Student: How does a binder grip a mostly helical surface where leucines and isoleucines lie among arginines? The greasy side chains favor being covered, while the charged ones need water or polar partners. The site is on the RNA polymerase sigma factor SigD from Nocardiaceae, and the binder is a nanobody.

The target sequence: MTKLQRPDALDGLEVAARHGGAASKARLYCAVRPLAVRRARVELEPHAAELVADAVCRSVVNSVPGRAASDGSLVRLVHSTTRRLIDRTDSKSRIGLPAEIEALPERLREVLIMRLIVGLDVDDTAVVLGRTHAQVLVEQHRALATLSAVAAAAAS

The starting nanobody: QVQLVESGGGMVQPGGSLRLSCAASGFTDNIILMSWVRRAPGKGPEWVSTIILNDGTTSYADSVKGRFTISRDNAKNTLYLQMNSLKPEDTALYYCTALDLAYTDSGITLTSYWGQGTQVTVSS

Folding the sequences together gives this model.
Amino acid sequence: MTKLQRPDALDGLEVAARHGGAASKARLYCAVRPLAVRRARVELEPHAAELVADAVCRSVVNSVPGRAASDGSLVRLVHSTTRRLIDRTDSKSRIGLPAEIEALPERLREVLIMRLIVGLDVDDTAVVLGRTHAQVLVEQHRALATLSAVAAAAAS
Amino acid sequence: QVQLVESGGGMVQPGGSLRLSCAASGFTDNIILMSWVRRAPGKGPEWVSTIILNDGTTSYADSVKGRFTISRDNAKNTLYLQMNSLKPEDTALYYCTALDLAYTDSGITLTSYWGQGTQVTVSS
Repeated sequence: MTKLQRPDALDGLEVAARHGGAASKARLYCAVRPLAVRRARVELEPHAAELVADAVCRSVVNSVPGRAASDGSLVRLVHSTTRRLIDRTDSKSRIGLPAEIEALPERLREVLIMRLIVGLDVDDTAVVLGRTHAQVLVEQHRALATLSAVAAAAAS
Repeated sequence: QVQLVESGGGMVQPGGSLRLSCAASGFTDNIILMSWVRRAPGKGPEWVSTIILNDGTTSYADSVKGRFTISRDNAKNTLYLQMNSLKPEDTALYYCTALDLAYTDSGITLTSYWGQGTQVTVSS
């Protein structure tokens, strides 16, 4: 669950937006936006990240009527869309990650980004990254051990 | 202003137990996790345990798994470390830490907050 939104709230908002009017779509937009902006701020300067987040929200909300139940979790669509739009963004808009996060192996860094920066729970992180619940826990453990050691060394 | 104050340290014989507490105040919405870190005499810092605040998921160093339990009381804003089956190797100054993750114009910034520590001594 994100600090702002619960995972089950996003699923319910999708259902409401599929069958409802503008108000239901606006609620979905507002629930998706924090996830997109947090992810975009990992790689993009603030203005570009806001633009990406709005584009993600429009794309996701507009896609809802055409989605089938078999198309999987909406949170996966949110993150795949965000990833795609970040990748299309001008390189001048890109920023670096903190050295502590940049130094992690890619699999561990991805877990930290989802769990700590985007704020997804373990199950949604597993869905987004295409991993099992157990894999996420192991990778999170390794990432936290590494991150905590770096932070402790910097403080001393 | 984030402040962390540890308590509950002391002297205990091998096999004994202690419960450490960390009173936290001044937290922002940006605090994403809390940890225990220890420094044994003559050694560098060693990560002990972490709790992730959004869902309460915990992780432990291999050296303490099965003996130590991290927990948090949200109502009292207090972090705990229950330490059982203590060994002489657990002798250390134990620090409570919190990690802040903030967004700035130049990117994401990580800031670690530390308490002053509480001494745990395990000896015969």

Tutor: Comparing mutants helps, each against the parent, meaning the best design so far. All structures and binding outcomes here come from computation, not measurement. Numbering runs sequentially along each chain and follows no antibody scheme.

Student: Is valine in place of the binder's Ile32 harmful or helpful to the complex?

Tutor: Helpful, by prediction. This CDR1 residue rests against the target's Leu116 before and after the replacement. Valine keeps the branched, hydrophobic shape with one carbon fewer, which suits a leucine neighbor, but the unchanged contact doesn't explain the gain. This mutant becomes the parent.

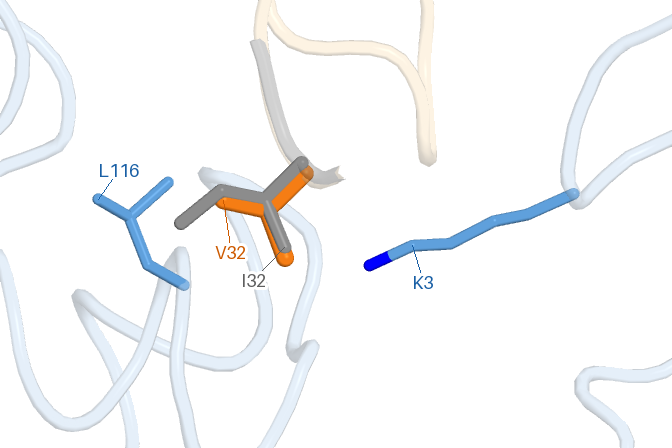
Valine in place of Ile32 near target Lys3 and Leu116, with the old side chain gray, the new one orange and target residues blue. The close-ups each come from a single predicted structure, whose polar contacts are dashed; the text follows the consensus of the predictions, so the two can differ.

Student: Explain briefly how histidine in place of Tyr103, in CDR3, changes binding.

Tutor: It leaves predicted binding as is. Both rings lie against the target's Arg41, so the smaller, more polar histidine seems to offer a comparable flat surface. The parent keeps tyrosine.

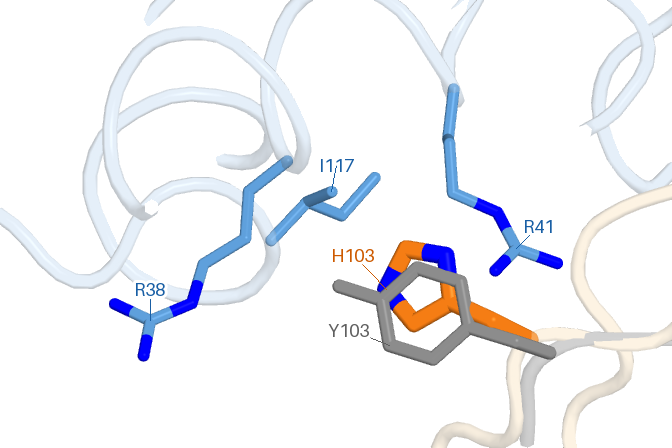
Histidine in place of Tyr103, with target Arg38, Arg41 and Ile117.

Student: In which direction does aspartate in place of Asn54, in CDR2, push binding?

Tutor: Downward, in the model. Asparagine hydrogen-bonds to the target's Arg115 side chain and to the backbone of Arg115 and Gly119. Aspartate loses these bonds and only grazes target Lys3 and Leu4. The binder's Val32 also leaves target Leu116, and its Ile52 leaves Arg115 and Gln140. An acid near arginine sounds attractive, but aspartate cannot donate hydrogen bonds to backbone carbonyls as the amide can, which probably unseats the loop. Asparagine stays.

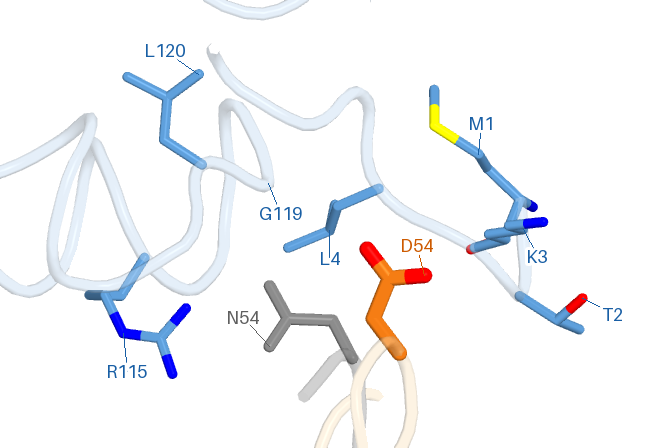
Aspartate in place of Asn54, with target residues including Lys3, Leu4, Arg115 and Gly119.

Student: With leucine in place of Thr57, also in CDR2, would you call the result a stronger or weaker binder?

Tutor: Neither; it is predicted to be comparable. Threonine's hydrogen bond to target Arg115 gives way to hydrophobic contact with Leu137, and the binder's Ser59 gains a hydrogen bond to target His141. However, binder Ile52 slips off Arg115, and Asn54 loses its bonds to that side chain and the Gly119 backbone. The gains and losses may cancel, and the parent stands.

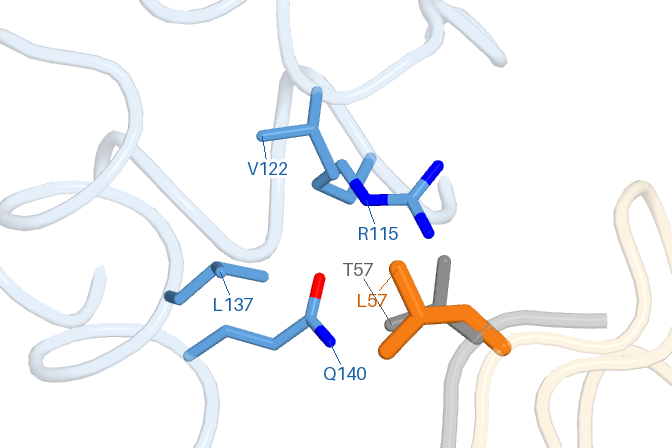
Leucine in place of Thr57, with target Arg115, Val122, Leu137 and Gln140.

Student: Should I expect serine in place of Thr28 to boost binding?

Tutor: No, expect no change. Neither residue makes lasting contact with the target from this CDR1 position, so the missing methyl group presumably matters little. The replacement is not kept.

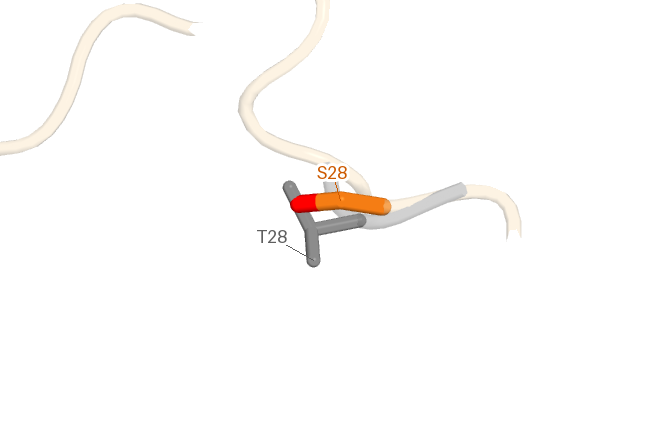
Serine in place of Thr28, with no target residue close enough to draw.

Student: Is leucine in place of Gly107, in CDR3, harmful or helpful?

Tutor: Harmful, as computed. Glycine just brushes the target's Ile95. Leucine also reaches Arg41 and Gly96 but settles firmly against none of them. It may crowd the loop or restrict its backbone while burying little surface in return. Glycine stays.

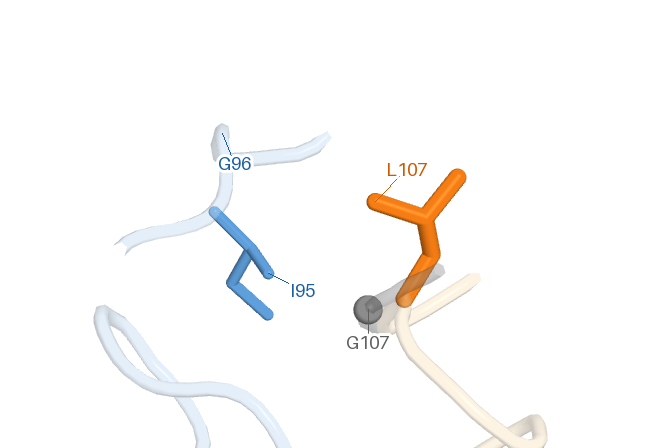
Leucine in place of Gly107, with target Ile95 and Gly96.

Student: How does tyrosine in place of Ile52, in CDR2, change binding?

Tutor: It erodes predicted binding severely. Isoleucine nestles among the target's Arg115, Leu116, Gln140 and Leu144, and tyrosine meets the same residues. The binder's Trp47 even gains contact with target Leu144, and its Tyr103 with Arg38. But binder Asn54 loses its hydrogen bond to the Arg115 backbone. The bulky ring plausibly wedges CDR2 out of position, so added contacts need not mean a better fit. The parent is unchanged.

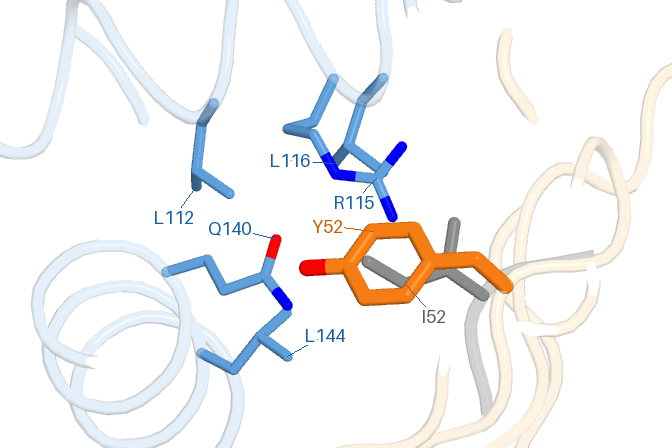
Tyrosine in place of Ile52, with target Leu112, Arg115, Leu116, Gln140 and Leu144.

Student: Which way does aspartate in place of Gly107 push binding?

Tutor: Downward, the prediction says. Like leucine, aspartate only skims target Arg41, Ile95 and Gly96, and it forms no salt bridge with the arginine. Next door, the binder's Ile108 loses contact with target Ile117. Since a greasy and a charged replacement both fare worse, the loop likely depends on glycine's small size or backbone freedom, and the parent retains it.

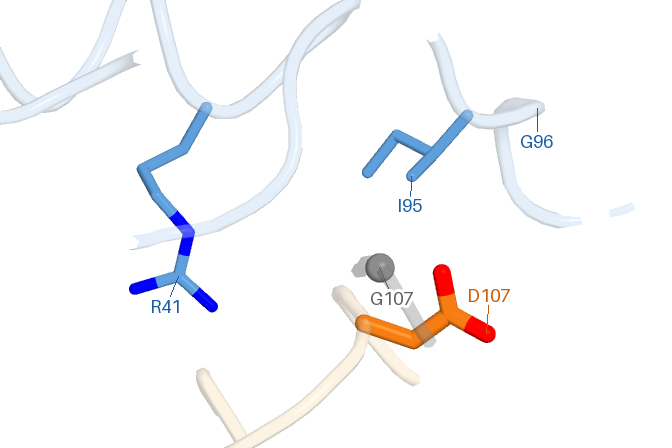
Aspartate in place of Gly107, with target Arg41, Ile95 and Gly96.

Student: Would leucine in place of Ile52 make a stronger or weaker binder?

Tutor: Weaker, as modelled. Leucine holds on to target Leu116 and Leu144 but lets go of Arg115 and Gln140. The binder's Asn54 also loses its bonds to the Arg115 side chain and the Gly119 backbone. Leucine and isoleucine are the same size and branch at different carbons, so shape appears to matter here as well as bulk. Isoleucine stays.

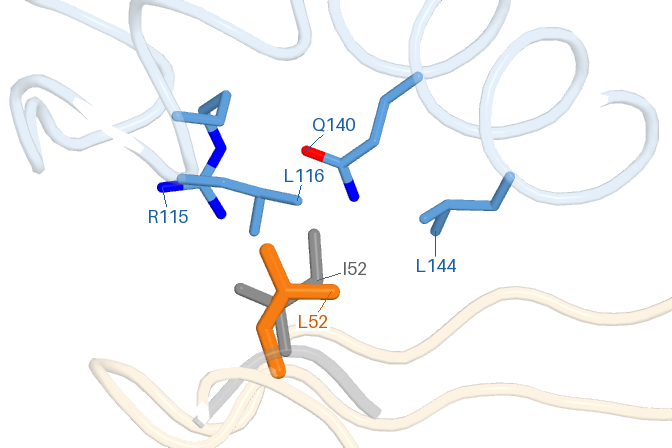
Leucine in place of Ile52, with target Arg115, Leu116, Gln140 and Leu144.

Student: Should I expect a boost from leucine in place of Ile108, in CDR3?

Tutor: No, expect a decline. Isoleucine spans a hydrophobic patch formed by the target's Val42, Pro98 and Ile117. Leucine misses Val42, and the binder's Leu101 comes away from Ile117. A new hydrogen bond from binder Tyr103 to the backbone of target Arg38 apparently cannot repay the looser packing. This mutant is set aside.

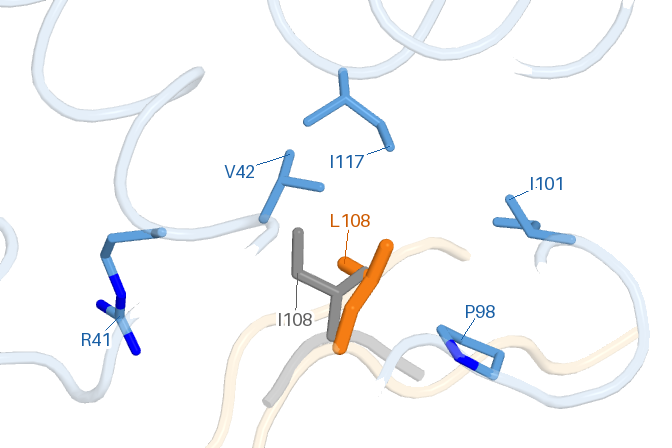
Leucine in place of Ile108, with target Arg41, Val42, Pro98, Ile101 and Ile117.

Student: Is valine in place of Thr57 harmful or helpful to the complex?

Tutor: Helpful, according to the prediction. Valine has nearly threonine's shape, with a methyl where the hydroxyl sits. It trades the hydrogen bond to target Arg115 for nonpolar contact with Val122. Unlike leucine at this position, it leaves the contacts of the binder's Ile52 and Asn54 intact, which may be why this trade pays. The new parent carries Val32 and Val57.

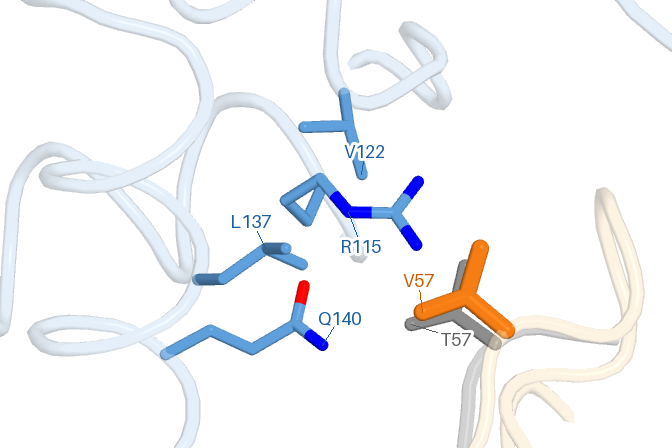
Valine in place of Thr57, with target Arg115, Val122, Leu137 and Gln140.

Student: What does methionine in place of Ser106 do to binding?

Tutor: It leaves computed binding where it is. Either side chain at this CDR3 position makes only glancing contact with target Ile95. Methionine's long, flexible chain seems to find no pocket to fill, and serine remains.

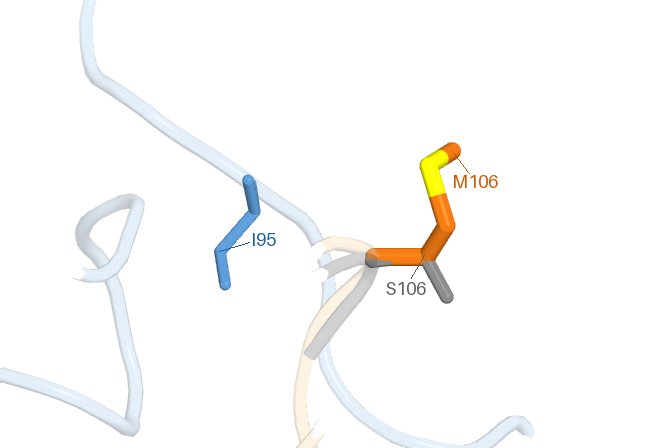
Methionine in place of Ser106, with target Ile95.

Student: In which direction does leucine in place of Thr50, in CDR2, move binding?

Tutor: Steeply downward, by prediction. Both residues press against the target's Leu144, and pairing two leucines might look natural. Yet the binder's Ile52 loses contact with target Arg115, and its Val57 with Val122. The likely reading is that the space fits a small residue and a larger one displaces its neighbors. Threonine stays.

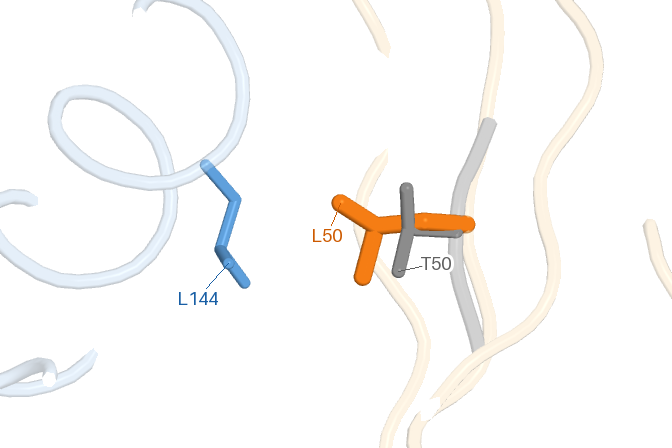
Leucine in place of Thr50, with target Leu144.

Student: With tryptophan in place of Thr104, in CDR3, is the binder stronger or weaker?

Tutor: Neither; its modelled binding is much as before. This position hydrogen-bonds to target Arg41 through its backbone, which tryptophan can do too, so the side chain appears secondary. The binder's Asp105 picks up contact with target Pro46 without evident benefit. The parent keeps threonine.

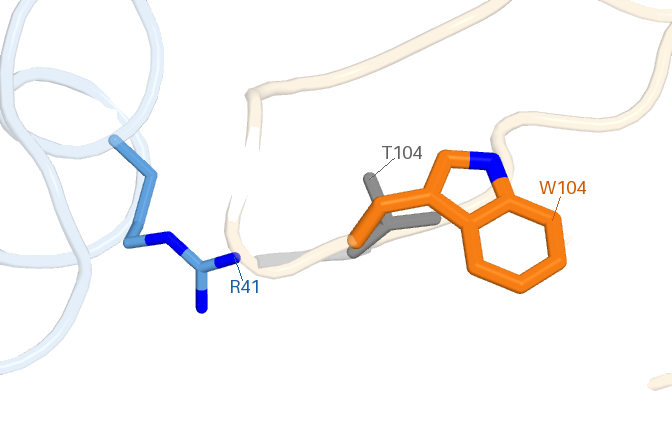
Tryptophan in place of Thr104, with target Arg41.

Student: Should I expect phenylalanine in place of Tyr103 to boost binding?

Tutor: Yes, a boost is predicted. Tyrosine leans on target Arg41, whereas phenylalanine lies against Arg38 and Ile117 as well, although the binder's Ile108 gives up target Val42. Without the hydroxyl, the ring may settle more easily between the isoleucine and the arginines' hydrocarbon stems. That would also fit the lack of gain from polar histidine. Phe103 joins the parent.

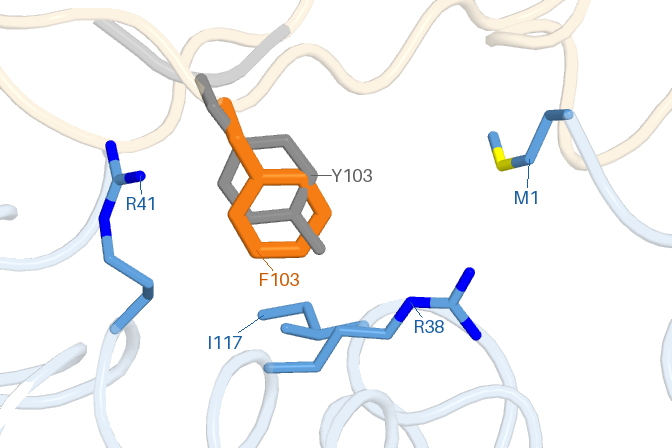
Phenylalanine in place of Tyr103, with target Met1, Arg38, Arg41 and Ile117.

Student: Is glycine in place of Phe103 harmful or helpful?

Tutor: Harmful, in the model. Removing the ring ends this position's contact with target Arg38 and Ile117 and leaves a faint touch on Arg41. The binder's Ile108 regains Val42, but its Leu101, Asp55 and Val57 part from target Ile117, Asp121 and Val122, respectively. Losses as far off as CDR2 suggest that the ring helps seat the whole nanobody. Phenylalanine stays.

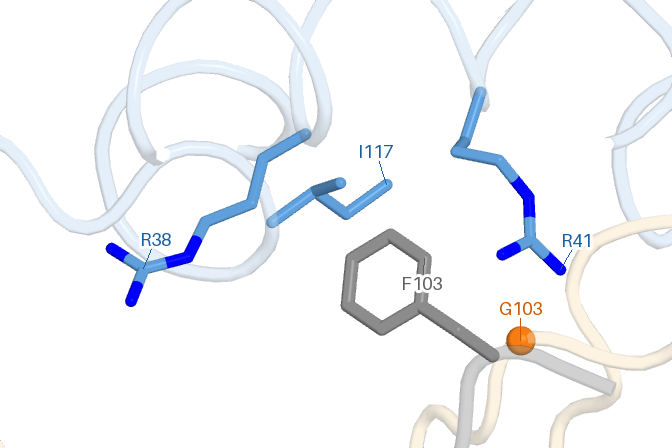
Glycine in place of Phe103, with target Arg38, Arg41 and Ile117.

Student: Which design comes out best overall?

Tutor: The one with valine in place of Ile32, valine in place of Thr57 and phenylalanine in place of Tyr103. Its predicted binding is far better than the starting design's, and its interface is modelled with confidence.

Its sequence: QVQLVESGGGMVQPGGSLRLSCAASGFTDNIVLMSWVRRAPGKGPEWVSTIILNDGVTSYADSVKGRFTISRDNAKNTLYLQMNSLKPEDTALYYCTALDLAFTDSGITLTSYWGQGTQVTVSS

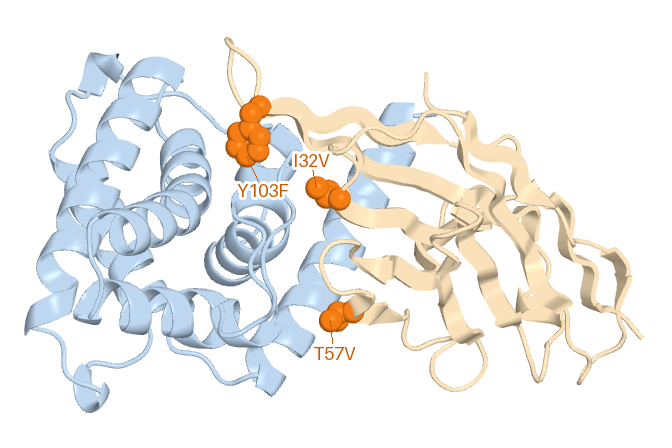
The whole final complex, with the target pale blue, the binder pale orange and the side chains of Val32, Val57 and Phe103 as orange spheres.

Student: So what does this target want from a binder?

Tutor: The predictions favor closely fitted hydrophobic side chains around a polar anchor. That anchor is in CDR2, where the amide of Asn54 bonds to the target backbone at Arg115, Gly119 and Leu120, and Asp55 forms a salt bridge with Arg115. Around it they favor compact, beta-branched binder residues: Thr50 against target Leu144, Ile52 against Arg115, Leu116 and Gln140, Val57 against Val122, and CDR1's Val32 against Leu116.

In CDR3, they favor a nonpolar aromatic ring at 103 for the target's Arg38, Arg41 and Ile117, glycine at 107, and isoleucine at 108 for Pro98 and Ile117. The binder's Leu33, Leu101 and Leu110 extend the hydrophobic surface, and its framework residues Pro45, Trp47 and Trp114 cover the target's C-terminal helix, though no mutant probes these or Asp55.

The replacements at binder positions 28, 104 and 106 make little difference. The predictions argue against adding bulk at 50 or 52, shifting the branch at 52 or 108, exchanging the amide at 54 for an acid, giving 107 a side chain, and stripping the ring from 103.